# Reading a nanobody interface on a DUF1259 protein

The starting design is a 118-residue nanobody that sits side-on against a DUF1259 domain-containing protein from Bacillota, using its framework as well as its CDR loops. All structures and binding changes here come from a computational model, and none is measured.

Target sequence: MHSFYSTEDPDNEGRTLNLGETVILQEEINRFIFILRKKGILVTVLHNQWLFDEPRIMYIYFESIDKPLDFSRKVAEALEVLRETRVTF

Starting nanobody: ELQLVESGGGLVQAGGSLTVSCAASGRTISNSTMGWSRQAPGKERELVAVILNKGLIFYADTVKGRFTISRDNAKNTLYLQMNSLKPEDTAMYYCAAAPDNPDDKDYWGQGTQVTVSG

Backbone model:
């Protein structure tokens, strides 16, 4: 699940507060945080979804102050890097 | 100066299909990051789909498998084909493009309304 939102009050440079949430595998947490940090995106919340049959699924929430399309690009790139490096067993 | 004009919105029944278009003028869009966002009354603006300058495409999971973003460089036009529409897809749909100068603001169109009934 990927959801991304921007606030309505941009600054003088067109930047907004941008919020994202996505689902990742538990073993991907540290790698995804590292990728997001390199792009200047702050991770704000992590929690598990233990009510499902798949306990290795984590919800991750993140934010940045960026132009909305810059945020969208950074997140798309980060998810693509994560997908390319995903280990399957 | 780049200008973006959306069109193709309208009223459609649940389960139906609709294509919205974003005609760009003043600059070619072939090497630009572009995307579609939507906003329903009282909600924050949500990213729907983005196409990067190198062609990588990303969708919000709420629309993945139902919506298709595409770019026609000859017509300088971005498209969003929307299939299997749901009432939850009702929103103003906005086209956006990244500027050539990264210090400039993103370009946004005026939006086109999509209303899904039923």
């Amino acid at each position: 699940m990927h959801s991304f939102y921007s606030t309505e009050d941009p600054d003088n440079e067109g930047r907004t507060l941008n919020l994202g949430e996505t689902v990742i595998l538990q073993e991907e947490i540290n790698r995804f945080i590292f990728i997001l940090r390199k792009k200047g995106i702050l991770v704000t919340v992590l929690h598990n979804q233990w009510l499902f049959d798949e306990p290795r699924i984590m919800y991750i929430y993140f934010e940045s102050i960026d132009k909305p399309l810059d945020f969208s690009r950074k997140v798309a790139e980060a998810l693509e890097v994560l997908r390319e490096t995903r280990v399957t067993f | 100066e780049l200008q973006l004009v959306e069109s193709g919105g309208g009223l459609v029944q649940a389960g139906g299909s609709l294509t919205v278009s974003c005609a760009a003028s003043g600059r070619t869009i072939s090497n630009s990051t572009m995307g579609w966002s939507r906003q329903a009354p009282g909600k924050e603006r949500e990213l729907v789909a983005v196409i990067l300058n190198k062609g990588l495409i990303f969708y919000a999971d709420t629309v993945k498998g139902r919506f298709t973003i595409s770019r026609d460089n000859a017509k300088n036009t971005l498209y969003l084909q929307m299939n299997s529409l749901k009432p939850e897809d009702t929103a103003m749909y906005y086209c956006a493009a990244a500027p050539d100068n990264p210090d400039d603001k993103d370009y946004w169109g005026q939006g086109t309304q999509v209303t899904v009934s039923g």

The binder's framework residues Arg45, Leu47 and Asp61 pair backbone to backbone with target strand residues Ser6, Phe4 and His2. In CDR2, Leu52, Leu56 and Phe58 rest along a target helix, from Arg73 to Glu80. CDR3 gathers at the start of that helix, around target Lys67 and Leu69, while its Lys105 reaches a target loop at Glu13 and Gly14.

Each mutant is built from and compared with the incumbent, the best design so far.

## The target's loop and helix face

What does T33S/K105R do? It is predicted to destabilize the complex severely. In the incumbent, CDR1's Thr33 only grazes target Leu69 and Arg73, and binder Lys105 lies against the target loop. Serine removes a methyl group, and arginine keeps the charge in a broader tip. The mutant has no reliable pose, so contacts cannot explain why such mild changes cost so much.

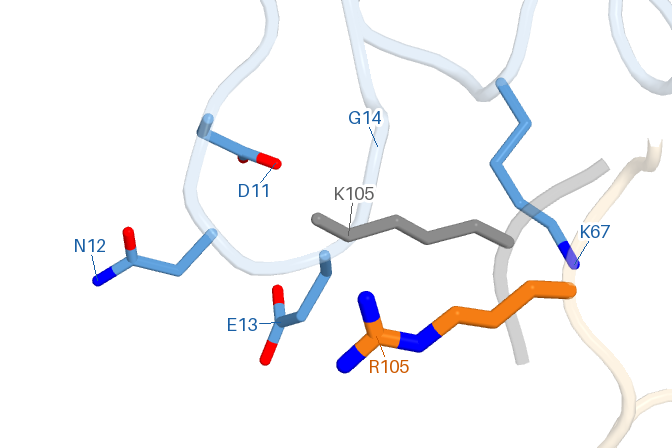
K105R overlaid on the incumbent's pose, with the old side chain gray, the new one orange, and target residues including Glu13 and Gly14 blue. Dashes in these pictures mark polar contacts in a single prediction; a bond that most other predictions lack is treated as absent in the text.

How does T33D/L52T/F58V/K105E fare? Predicted affinity falls steeply. Two CDR2 side chains shrink, including Phe58, which spans target His2, Phe4, Ala76 and Leu79. Glutamate at binder position 105 could also repel target Glu13. With no dependable placement for the mutant, the blame cannot be divided.

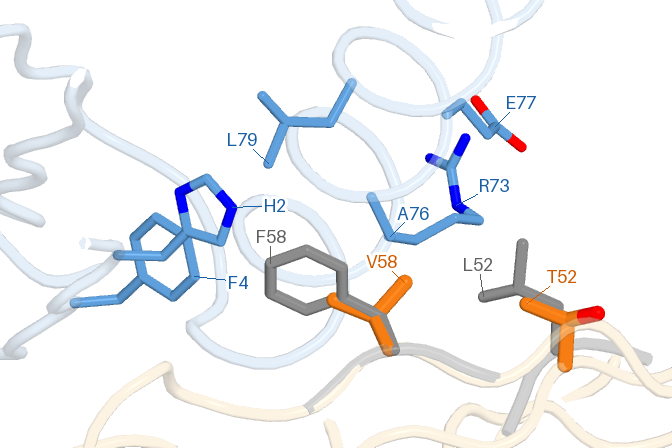
F58V and L52T superimposed on the incumbent's pose, near target Phe4, Arg73, Ala76 and Glu77.

What about F58V/K105E alone? This pair is predicted to diminish binding, though less drastically. Again the model cannot place the binder with confidence. Valine may be too short to bridge the target's strand and helix as phenylalanine does, and the charge reversal may add its own penalty.

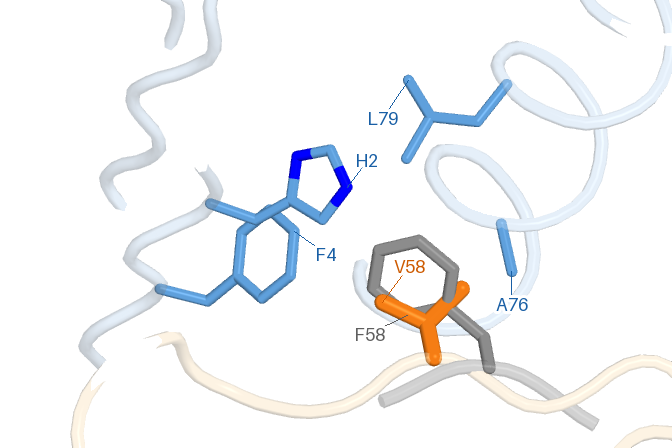
F58V among target His2, Phe4, Ala76 and Leu79.

Where does T33W/L56V/F58I/K105T land? Its predicted affinity is far below the incumbent's. Tryptophan adds bulk in CDR1, while the other three positions receive side chains that branch next to the backbone. That could compromise the reach of binder Leu56 to target Glu80, or of Lys105 to the target loop, but no trustworthy structure emerges to check this.

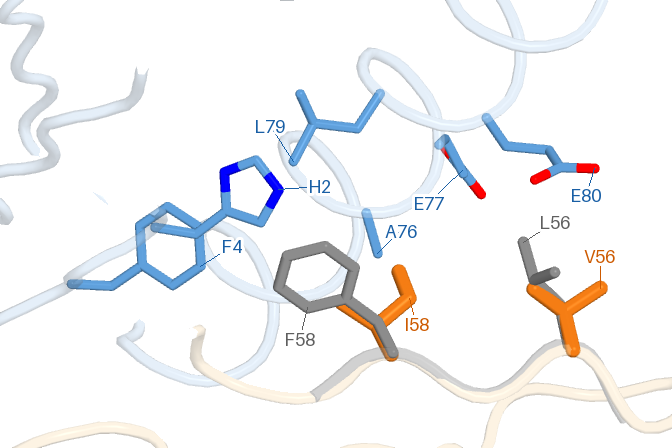
F58I and L56V laid over the incumbent's pose, with target Phe4, Ala76, Leu79 and Glu80.

What happens with L52T/F58L? It is predicted to stabilize the complex greatly and becomes the incumbent. Binder Leu58 keeps target Phe4 and Ala76, gives up His2 and Leu79, and picks up Val75. Binder Thr52 stays on target Arg73 but releases Glu77, which the binder's Leu56 now meets.

Leucine may fit the hydrophobic seam between strand and helix better than a rigid ring does, although neither substitution is tested alone.

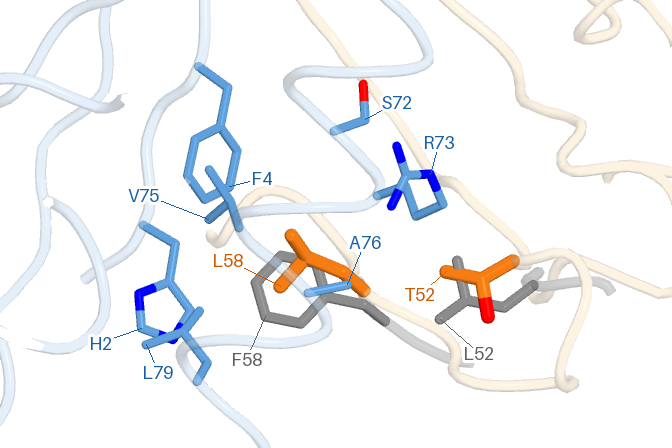
F58L and L52T beside target Phe4, Arg73, Val75 and Ala76.

How does N53H/L58V compare with this new incumbent? Predicted affinity falls. Binder His53 only brushes target Arg73 and Glu77. Val58 retains target Phe4 and Ala76 but trades Val75 for Leu79, and binder Asp61 loses hydrogen bonds to the backbone of target Met1 and His2. Shape may therefore matter at position 58 as well as hydrophobicity.

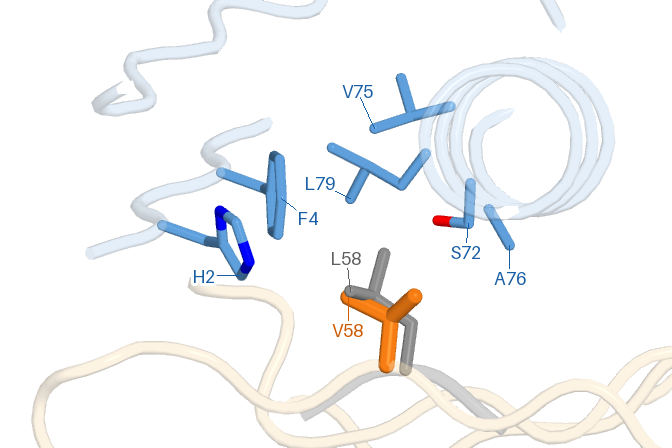
L58V with target Phe4, Val75, Ala76 and Leu79.

## The start of the helix and the flanks of CDR2

What follows from Y59M/P102S? The pair is predicted to diminish binding sharply. Binder position 59 is marginal to the interface with either side chain, and Ser102 preserves proline's backbone hydrogen bond to target Lys67. However, binder Lys105 leaves target Glu13 and Gly14, and target Leu69 exchanges binder Thr33 for Ala98. Binder Asp106 also sits near the like charge of target Asp70. One possibility is that proline's ring holds CDR3 in a useful shape.

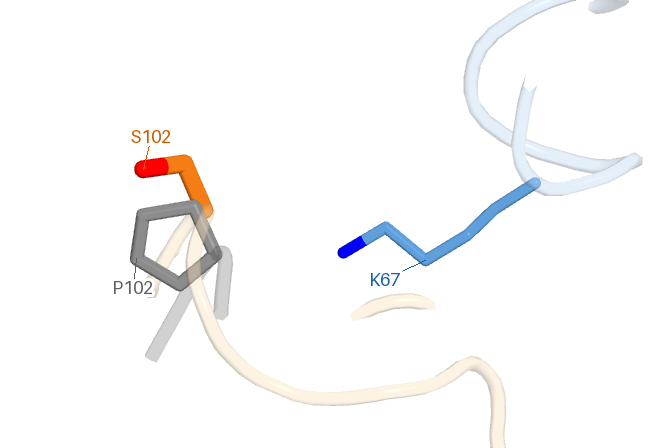
P102S next to target Lys67.

And T33A/Y59R/D103E/D106G? A large fall in predicted affinity follows, with no credible pose. In the incumbent, Thr33 and Asp106 both touch target Leu69, and Asp106 hydrogen-bonds to its backbone, whereas binder Tyr59 and Asp103 are peripheral. Aspartate suits the exposed backbone NH groups at the start of a helix, so losing this cap is a plausible cause.

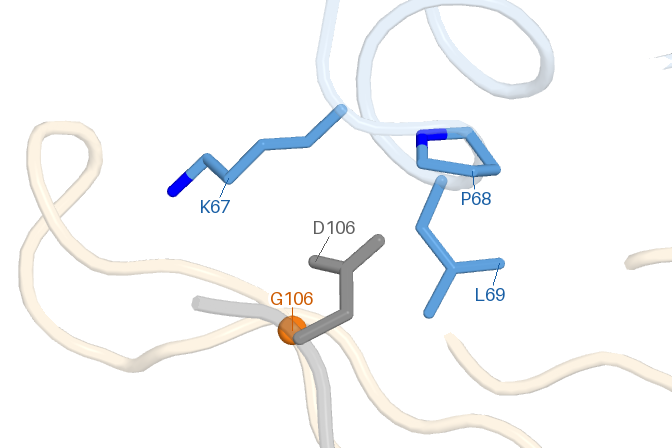
D106G mapped onto the incumbent's pose, by target Lys67, Pro68 and Leu69.

Which way does T33L/V50T/Y59G/N101D move the prediction? It is predicted to destabilize the complex. Binder Leu33 reaches target Arg73 as well as Leu69, and Thr50 adds a hydrogen bond to target Ser72, while binder Gly59 and Asp101 make little or no contact. But the pose shifts, and the framework loses its hydrogen bonds to target Glu8 and Ser6 and some packing on Tyr5. The local gains seem not to repay those losses.

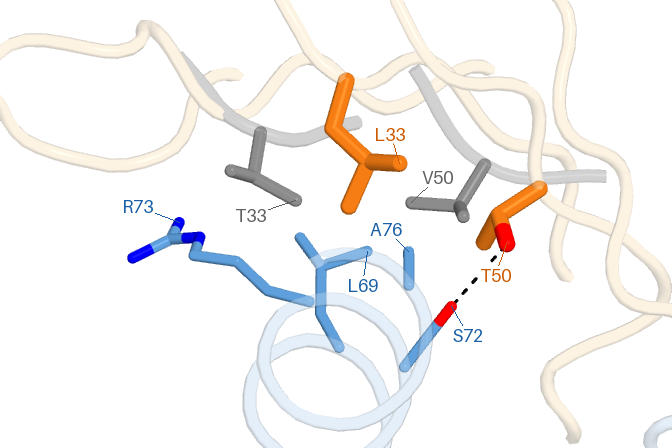
V50T and T33L facing target Leu69, Ser72 and Arg73.

What comes of V50L/N53D/Y59Q/D104N? Predicted affinity rises, and all four substitutions are carried forward. The larger Leu50 still rests on target Ser72, which binder Leu47 no longer covers, and binder Ala98 replaces Thr33 against target Leu69. Binder Gln59 stays peripheral, and Asn104 keeps the backbone hydrogen bond to target Lys67, which needs no charge.

Binder Asp53 actually brings a like charge near target Glu77. Better filling by Leu50 is possible, but the contacts do not clearly explain the gain.

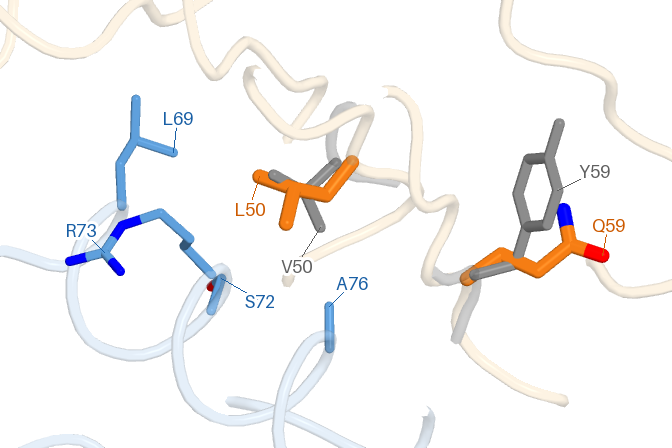
V50L and Y59Q, shown with target Leu69, Ser72, Arg73 and Ala76.

## Along the helix, from Glu80 to Leu69

What is the effect of L56R/D106E? It is predicted to destabilize the complex badly. Binder Leu56 lies against target Glu77 and Glu80, where arginine might seem a natural partner, but the mutant yields no convincing pose. Leucine may be exploiting the glutamates' nonpolar stems, or Glu106 may be too long to reproduce the hydrogen bond to target Leu69.

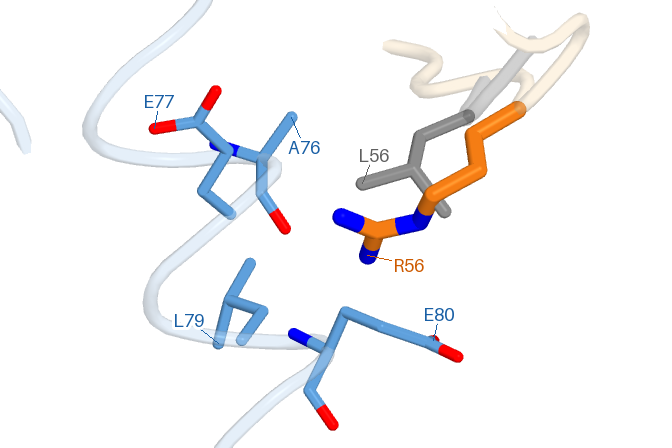
L56R overlaid on the incumbent's pose, near target Glu77 and Glu80.

How does S32Y/L50V/L56S/Q59Y turn out? It is predicted to diminish binding. Binder position 32 has no consistent target contact before or after, and positions 50 and 59 regain their starting residues with the same partners. Ser56, however, loses target Glu77 and only skims Glu80, while binder Ala98 comes off target Leu69. A small polar side chain probably covers this end of the helix less well.

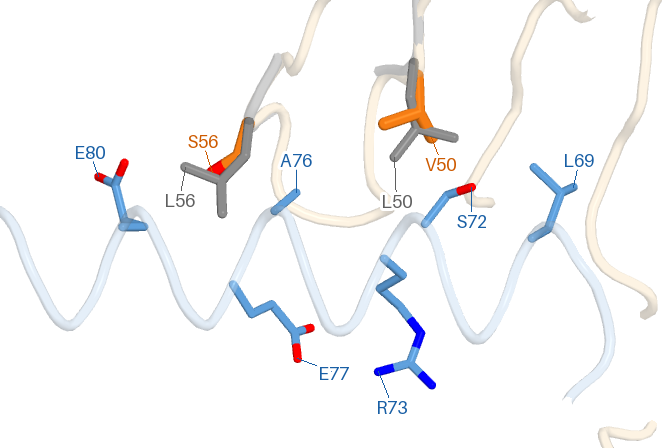
L50V and L56S along target Ser72, Glu77 and Glu80.

What do the CDR3 substitutions N104S/D106S bring? Predicted affinity plunges, and the binder's placement becomes uncertain. Binder Asn104 bonds to target Lys67 through its backbone, which serine could in principle do too. Asp106 uses its side chain to bond to target Leu69, making the shorter, neutral Ser106 the likelier cause.

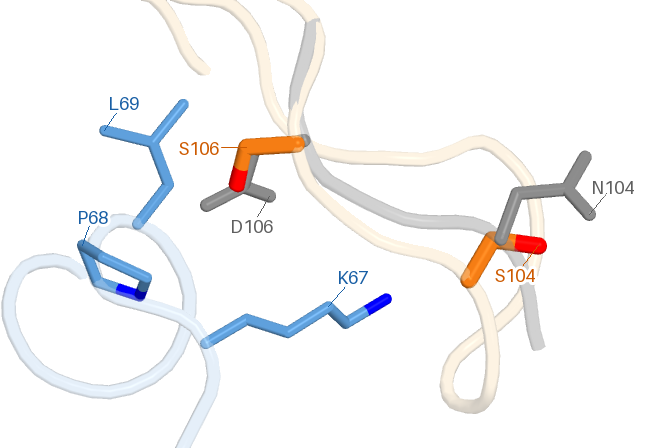
D106S and N104S superimposed on the incumbent's pose, around target Lys67, Pro68 and Leu69.

## The middle of the helix and the Glu13 loop

Where does T33V/L50V/N104D/K105S rank? It is predicted to weaken binding greatly. Binder Val50 and Asp104 keep their positions' contacts, and Val33 settles against target Leu69 and Arg73, though binder Ala98 loses its hold on that leucine. Ser105 now makes only glancing contact with target Glu13 and Gly14. Lysine's long chain may be what keeps that loop engaged.

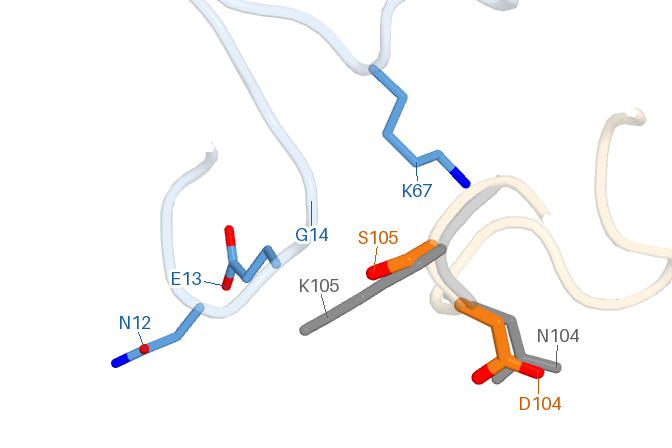
K105S and N104D with target Glu13, Gly14 and Lys67.

What about L50V/L58I/Q59Y/K105E? Predicted affinity falls a long way. Binder positions 50 and 59 keep their partners, while Ile58 holds target Phe4 and Ala76 but misses Val75. Binder Glu105 still lies on target Glu13 and Gly14, so reaching the loop is no guarantee. An acid beside an acid and a poorer fit at position 58 are both reasonable suspects.

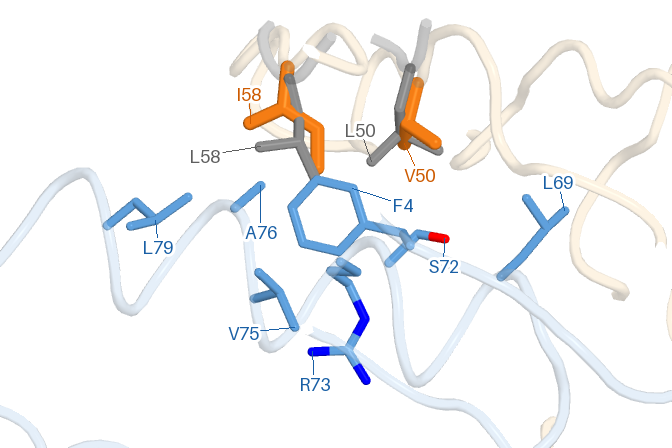
L58I and L50V among target Phe4, Ser72, Val75 and Ala76.

How does the complex respond to T33V/L50V/L56R/A98S? It is predicted to be strongly destabilized, and no pose can be trusted. Binder Val33 removes a hydroxyl, Val50 trims the side chain on target Ser72, and Ser98 adds polarity where alanine meets target Leu69. Both mutants carrying Arg56 fare poorly despite the target glutamates nearby, though neither isolates that substitution.

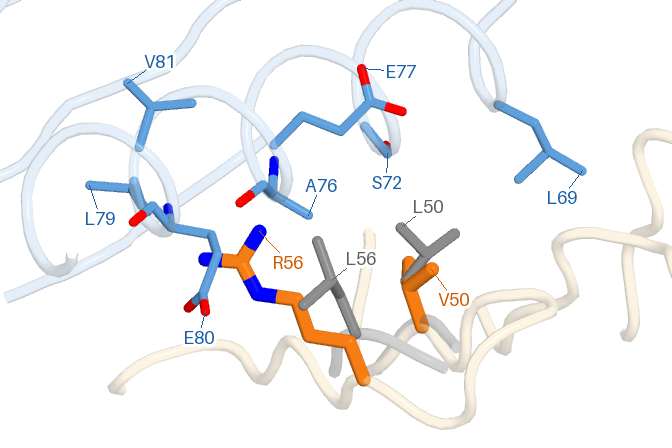
L56R and L50V laid over the incumbent's pose, with target Ser72, Glu77 and Glu80.

## The interface as a whole

The best design is the starting nanobody with V50L/L52T/N53D/F58L/Y59Q/D104N. Its predicted affinity is far above the start's, and its interface is modelled with moderate confidence.

Its sequence: ELQLVESGGGLVQAGGSLTVSCAASGRTISNSTMGWSRQAPGKERELVALITDKGLILQADTVKGRFTISRDNAKNTLYLQMNSLKPEDTAMYYCAAAPDNPDNKDYWGQGTQVTVSG

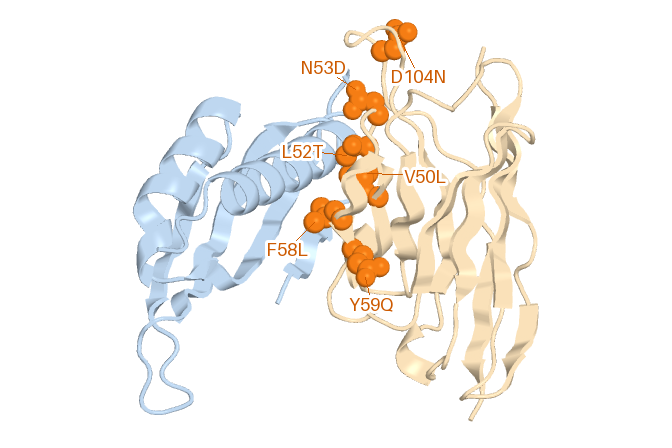
The whole complex, with the target pale blue, the binder pale orange, and side chains that differ from the start as orange spheres.

The predictions favor a binder that holds the target's strand, helix and loop together. Every mutant changes several positions, so individual preferences remain inferences. Along the strand, the favored design keeps backbone pairing through binder Arg45, Leu47 and Asp61, plus a hydrogen bond from Gln39 to target Glu8.

On the helix, the predictions favor medium-sized aliphatic side chains: Leu58 between target Phe4, Val75 and Ala76, Leu56 over target Glu77 and Glu80, and Leu50 on target Ser72. A compact Thr52 meets target Arg73. In CDR3, they favor Asp106 capping the helix at target Leu69, a rigid Pro102, a small nonpolar Ala98, and the long, positive Lys105 on the target loop.

They disfavor mutants with valine or isoleucine at binder position 58, shorter or charged residues at 56, or any tested replacement of Thr33, Lys105 or Asp106, even a conservative one. They also caution against adding helix contacts at the expense of the framework's grip on the strand.